The starting design is a 73-residue minibinder set against the plasmid segregation protein ParM domain-containing protein from Enterobacteriaceae. All structures here are computed, and so is every verdict on whether binding rises, falls or holds; nothing was measured.

Target: MVYDEISRYLESEKLNTSNAYIHHLVDNRHDKSALKVAEDKRDGVFDAVNSAVQKLQSKVIRAVTQVEERPHNVFLVGGGSYLIETAIRKHFETAKVIMVDNPQFALSLAIADTIYSE

Starting binder: SSSALAAAIALARRSPRVKFVPVDDDDGPVTTFPIRDGDEYRPYVSEDDREFRDEVDDLIEEDGTVLIIYVPA

Backbone model:
């Protein structure tokens, strides 16, 4: 998992491993100067965070390539879905991509399941 | 959350047009997560949910394929 990989790197550098800090690093991973990390460790942290995210994105693309070549609708579910959104939109250029982070939207998915099961 | 995940799995298990891809090595929470006793999932439908139901229905019927990608935090 991305957060576990980042946590192990931070621990090896004797840095803060709190979830709040890792969230900050991931949220700001595109802007090195925005990372709240000492200057002498900033490049290492920047590279570690982005490497972990890129590994996730590559793993996702490999997995979906074996399942469906051209889906029409793609639902991204789970707390890590933000990390793969851009990669998925680039991979499935013609698909409608839907982020499922809203409990009300999860209810709509459950309704669709009922339709299919009957 | 766990409700959204359970709904996604139930959808994938009941329709050949829906594919579910869990990204992590963890196959456990999805396969062991109880969605009621497994024979029935009855979503509550409000007026707003009925509009969402119609929209989802149109997407599935019109396009025919749905891919659900689960990425844990």
């Amino acid at each position: 998992m991305v957060y576990d990989e980042i946590s192990r790197y931070l621990e090896s550098e004797k840095l803060n491993t709190s979830n709040a800090y890792i969230h900050h690093l991931v949220d700001n991973r595109h802007d090195k100067s925005a990372l709240k990390v000492a200057e002498d460790k900033r490049d290492g942290v920047f590279d570690a965070v982005n490497s972990a995210v890129q590994k996730l994105q590559s793993k996702v693309i490999r997995a979906v390539t074996q399942v469906e070549e051209r889906p029409h609708n793609v639902f991204l579910v789970g707390g890590g879905s933000y990390l793969i959104e851009t990669a998925i939109r680039k991979h499935f250029e013609t698909a409608k991509v839907i982020m499922v982070d809203n409990p009300q939207f999860a209810l709509s998915l459950a309704i669709a399941d009922t339709i299919y099961s009957e | 959350s766990s409700s959204a995940l359970a709904a996604a799995i139930a959808l994938a298990r009941r329709s050949p047009r829906v594919k579910f891809v869990p990204v992590d090595d963890d196959d456990g929470p999805v396969t062991t997560f109880p969605i009621r006793d497994g024979d029935e999932y009855r979503p509550y439908v409000s007026e707003d949910d009925r509009e969402f139901r119609d929209e989802v229905d149109d997407l599935i019927e019109e396009d025919g394929t749905v891919l659900i990608i689960y990425v844990p935090a």

The binder's second strand pairs with the target strand running from Asn73 to Val77, laying binder Leu67, Ile69 and Val71 against a largely hydrophobic surface. Its first strand adds Val21 and Val23, beside target Val64 and Val60 respectively. Its two helices lean on the target between Gln104 and Ser117. Each mutant is made from the best design so far and compared with it.

Q: What does Arg53Met + Asp63Glu do?

A: The pair is predicted to be harmless but no help, and is not kept. Binder Arg53, in the second helix, rested on target Ile111 and Ile115, whereas methionine only grazes target Ser108. Binder loop residue 63 loses a backbone-mediated hydrogen bond to target His72. Neither contact seems essential.

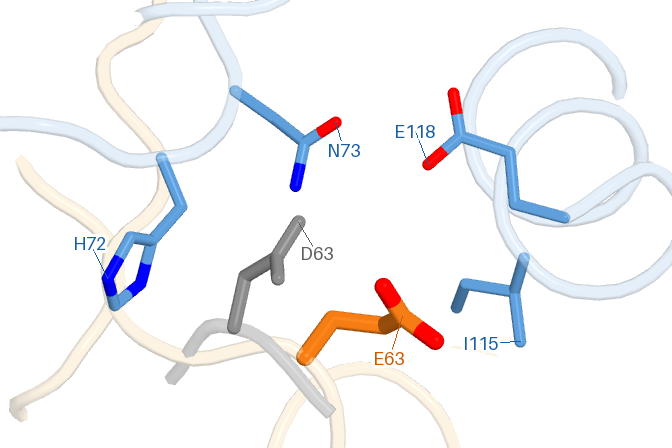
Asp63Glu near target His72 and Asn73, with the old side chain gray, the new one orange and target residues blue. Each close-up shows one of several predicted models, with close polar atoms joined by dashes; the text follows the consensus of the predictions, so the two can differ.

Q: How does Asp25Leu fare?

A: The modelled interaction gets stronger, and this becomes the best design so far. The loop aspartate hardly reached target Lys59. With the binder repositioned, leucine lies against target Leu83, and binder residues 25 and 26 form backbone hydrogen bonds with target Val2 and Met1. Removing a charge may let this loop settle beside the target's N-terminus.

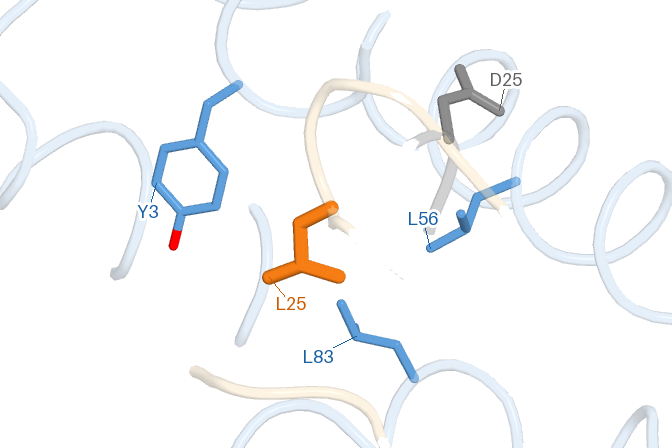
Asp25Leu with target Tyr3, Leu56 and Leu83, the old binder overlaid on the new pose.

Q: What about Asp24Glu, in the same loop?

A: It scores below the best design so far and is dropped. The aspartate skimmed target Leu56, and the glutamate skims target Met1. Its neighbors change more: binder Leu25 leaves target Leu83, and the backbone bonds to target Val2 and Met1 go. The longer side chain probably unsettles the loop.

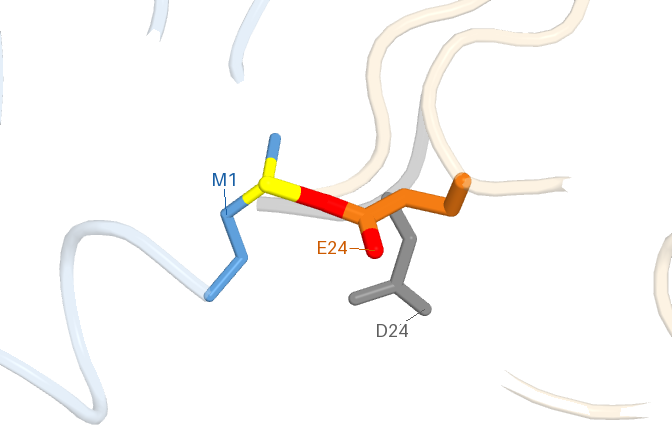
Asp24Glu beside target Met1.

Q: What follows from Leu59Pro + Ala73Asn?

A: This mutant is far less likely to bind, by the model, and is discarded. Binder Leu59 touched target Asn73, and the binder's terminal Ala73 touched target Gly79; now the binder cannot be placed reliably. Proline lacks the backbone NH that a helix needs and may distort the second helix, though the two substitutions were not separated.

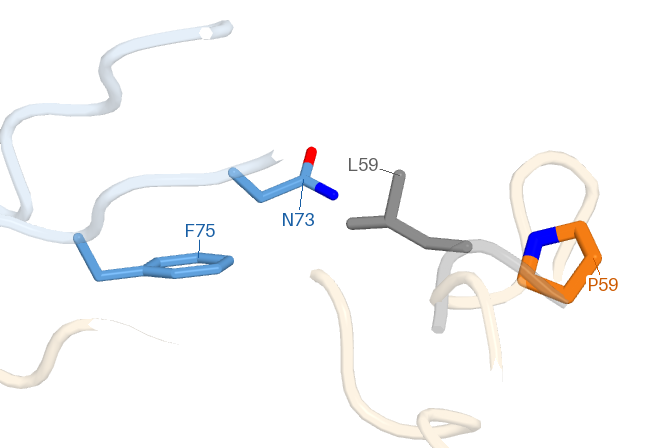
Leu59Pro near target Asn73 and Phe75, the mutant overlaid on the earlier design's pose.

Q: Does Ala7Met + Val45Arg make a difference?

A: Predicted binding is about level, so neither is kept. In the best design so far, binder positions 7 (first helix) and 45 (a loop) have no lasting hold on the target, and the larger side chains find none. The binder moves, and its Ile68 leaves target Phe75 at no evident cost.

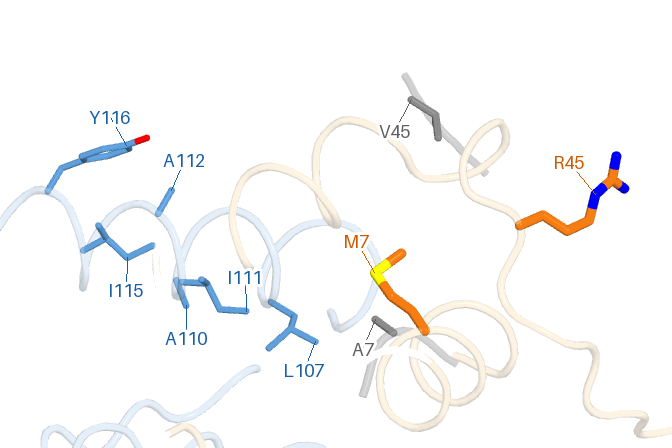
Ala7Met + Val45Arg, with target residues including Leu107, Ala110 and Ile111.

Q: How does Ser3Tyr + Leu59Gln + Val66Thr compare?

A: It scores alongside the best design so far, which stays. Binder position 3 remains out of steady contact, and Gln59 gives up the leucine's contact with target Asn73. In the second strand, Thr66 keeps valine's contact with target Phe75 and also reaches target Asn73. Threonine's similar branched shape may make it an easy stand-in.

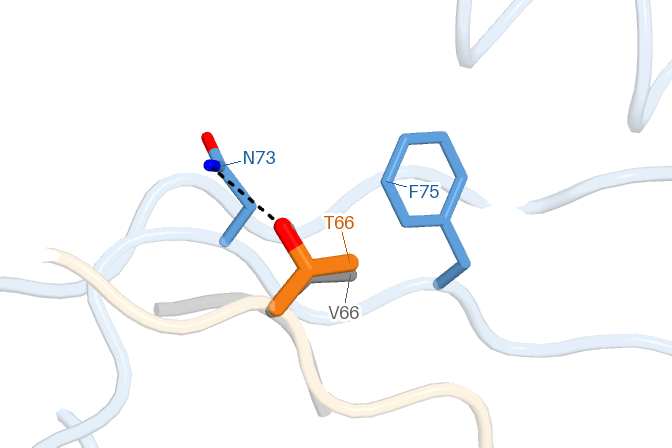
Val66Thr with target Asn73 and Phe75.

Q: What happens with Val21Glu?

A: The substitution is predicted to be harmful and is rejected. The first-strand valine nestled against target Val64 and Val67, and with glutamate the model finds no dependable placement for the binder. Burying a carboxylate against these nonpolar side chains would strip away its water without offering a partner, a likely reason for the loss.

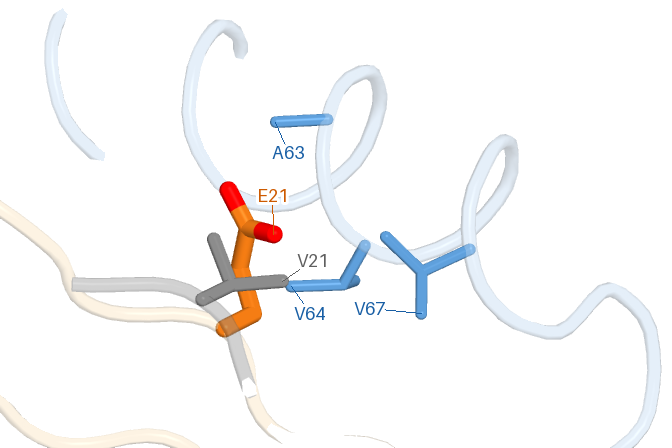
Val21Glu facing target Ala63, Val64 and Val67.

Q: And Phe52Val, in the second helix?

A: The modelled interaction is essentially unchanged, and phenylalanine stays. Binder Phe52 has no consistent target contact at this stage, while valine meets target Ser108 as the binder shifts. That small contact apparently adds little.

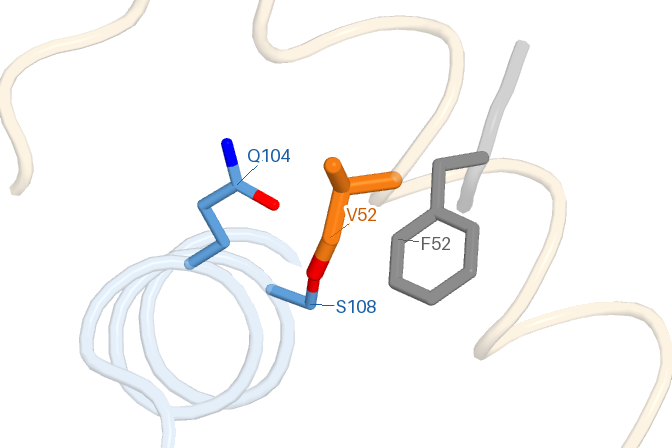
Phe52Val with target Gln104 and Ser108, the old binder overlaid on the new pose.

Q: What comes of Leu67Met, in the pairing strand?

A: It is predicted to be neutral and is not adopted. Both side chains touch target Val64, Pro71 and Phe92, and the backbone bonds to target Asn73 and Phe75 persist. Methionine trades target Val74 for Val67 and Glu68. This site seems to accept either hydrophobic residue, as they are similar in size.

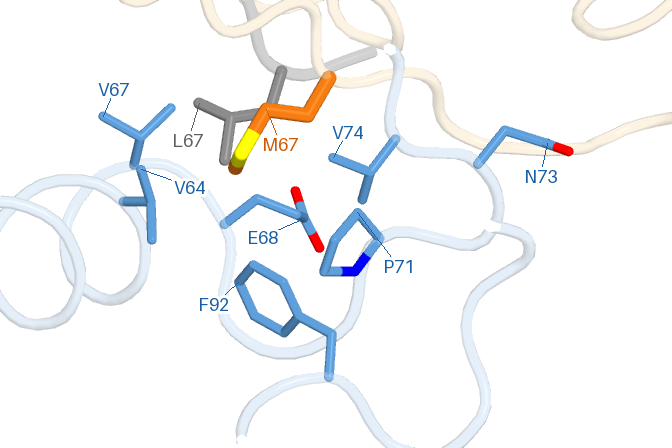
Leu67Met among target Val64, Val67, Glu68, Pro71, Val74 and Phe92.

Q: What is the effect of Gly64Glu?

A: It is predicted to stabilize the complex and is carried forward. Glycine, in the loop before the second strand, scarcely met target His72. Glutamate lies against that histidine and hydrogen-bonds to target Asn73, plausibly because this polar edge suits a side chain that accepts hydrogen bonds. The binder also readjusts, bringing its Leu25 against target Tyr3.

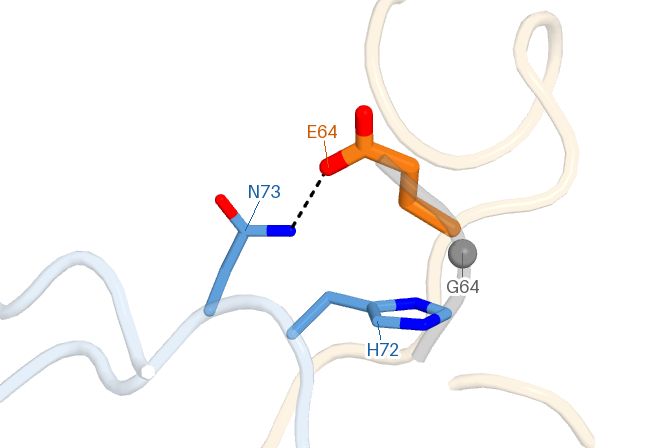
Gly64Glu with target His72 and Asn73.

Q: Where does Leu25Phe leave the design?

A: Its predicted binding is about the same, and leucine is retained. Phenylalanine loses the contacts with target Tyr3 and Leu83 and the backbone bond to target Val2, while binder Val71 picks up target Leu56. The contacts do not readily explain the tie, which cautions against crediting Leu25's earlier gain to its packing alone.

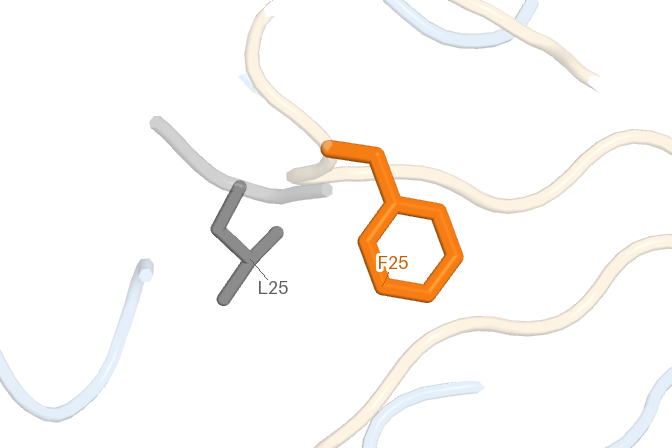
Leu25Phe, the old binder overlaid on the new pose, with no target residue near enough to draw.

Q: How does Val71Ile do?

A: It scores level with the best design so far and is set aside. At the end of the second strand, both residues touch target Gly80, Ser81 and Ile84 and make backbone bonds to target Val77, Gly79 and Gly80. The extra carbon seems to fit without finding a new partner.

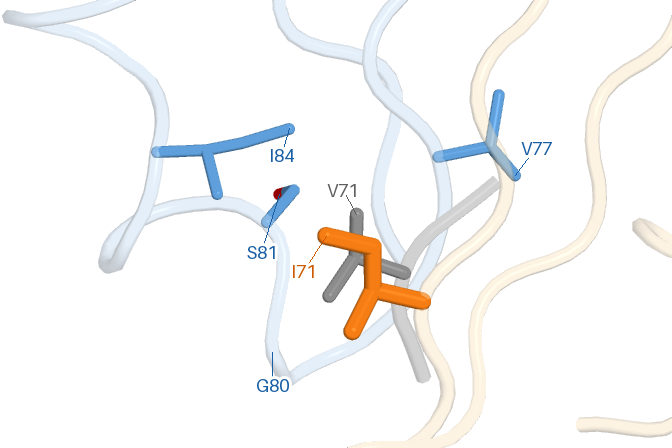
Val71Ile with target Val77, Gly80, Ser81 and Ile84.

Q: What does Val30Ile + Thr65Ser + Pro72Ser bring?

A: The mutant is more likely to bind, by the model, and all three loop substitutions are kept. Binder position 30 has no stable contact either way, Ser65 preserves threonine's hydrogen bonds with target His72 and Asn73, and Ser72 only brushes target Gly80, much as proline did. The contacts leave the gain unexplained, and no single substitution can be credited.

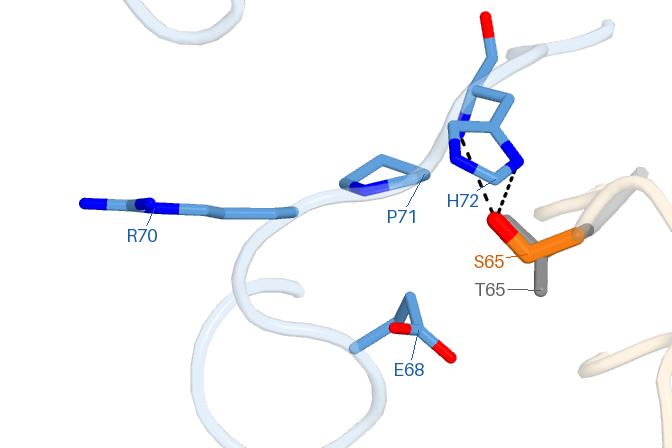
Thr65Ser near target Glu68, Arg70, Pro71 and His72.

Q: What about Ala4Tyr + Glu62Arg?

A: Together they are predicted to be helpful, giving a new best design so far. In the first helix, binder Ala4 only just reached target Val77; tyrosine rests on both target Val77 and Val100. Binder position 62 makes no persistent contact before or after. An aromatic ring covering those valines is a plausible source of the gain, but the charge reversal could also contribute.

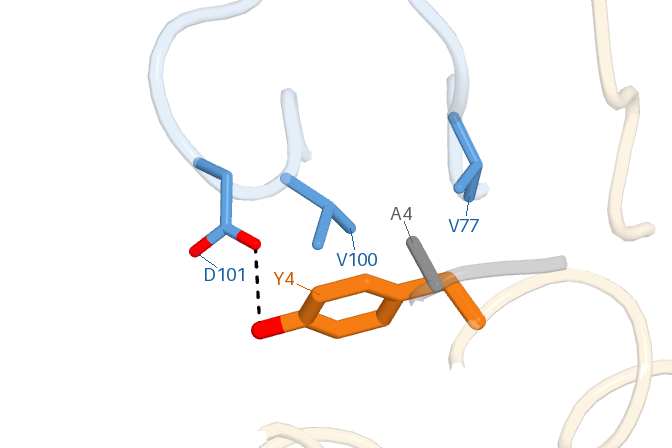
Ala4Tyr with target Val77, Val100 and Asp101.

Q: How does Ile69Tyr turn out?

A: The modelled interaction gets much weaker, so isoleucine stays. This second-strand residue sits among target Val64, Val74, Leu76, Ile84 and Ile88. Tyrosine keeps those contacts and the strand pairing, and even touches target Val60 and hydrogen-bonds to its backbone, but binder Val21 loses target Val67. The bulky ring and its hydroxyl probably fit poorly in a pocket suited to a compact aliphatic group.

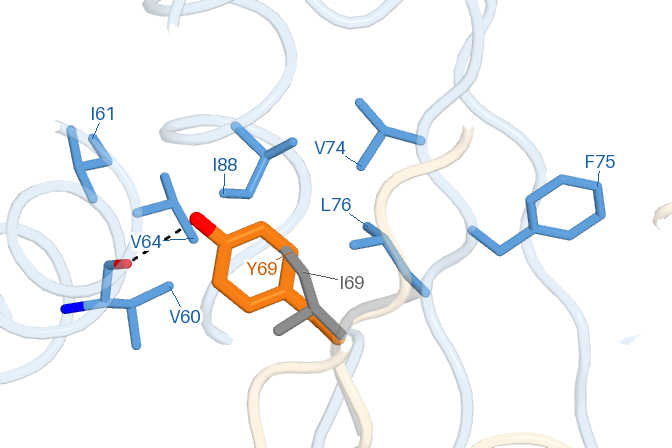
Ile69Tyr among target Val60, Val64, Val74, Leu76 and Ile88.

Q: What results from Asp27Ala + Leu59Asp?

A: Predicted binding holds about steady, and the pair is not kept. Binder Ala27 makes slight contact with target Met1, where the loop aspartate had no firm partner. Binder Asp59 stays by target Asn73 but loses target Phe75, as does binder Ile68, while binder Glu55 gains a salt bridge to target Lys96. These changes may offset one another.

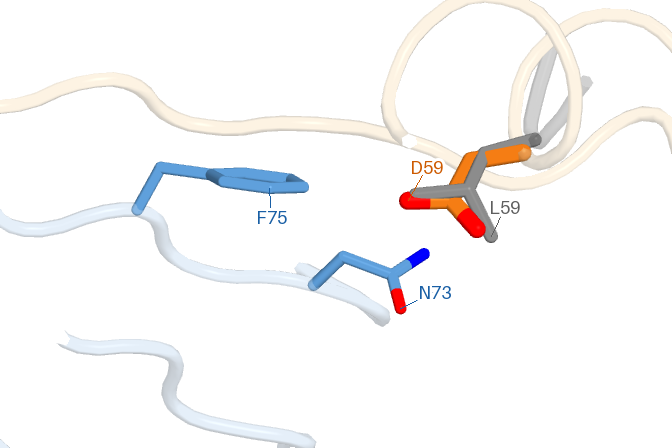
Leu59Asp with target Asn73 and Phe75.

The best design overall carries Ala4Tyr + Asp25Leu + Val30Ile + Glu62Arg + Gly64Glu + Thr65Ser + Pro72Ser. It scores far above the start, and its interface is predicted with confidence. The binder's helices now lie on target Phe75, Val77 and Val100 instead of the stretch from Gln104 to Ser117.

Final binder: SSSYLAAAIALARRSPRVKFVPVDLDDGPITTFPIRDGDEYRPYVSEDDREFRDEVDDLIERDESVLIIYVSA

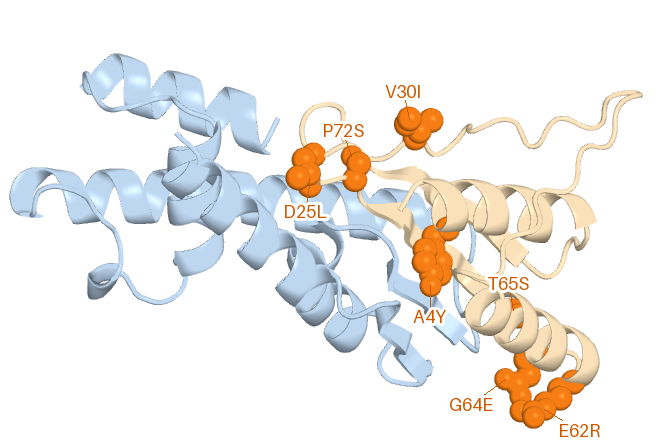
The final complex, with the target pale blue, the binder pale orange and side chains that differ from the start as orange spheres.

The predictions favor a binder that pairs a strand with target Asn73 to Val77 and fills the adjoining surface with aliphatic side chains: leucine or methionine at binder position 67, isoleucine at 69, valine or isoleucine at 71, and valine at 21. Around that core, they favor leucine or phenylalanine over aspartate at binder position 25, glutamate at 64 beside target His72 and Asn73, and serine or threonine at 65. Tyrosine at 4 over target Val77 and Val100 also looks useful, though it was only tried with Arg62.

The predictions disfavor glutamate at binder position 21 or 24 and, strongly, tyrosine at 69, despite its added contacts. Binder position 59 tolerates polar residues in the combinations tried, but proline there, tested only with Ala73Asn, is best avoided.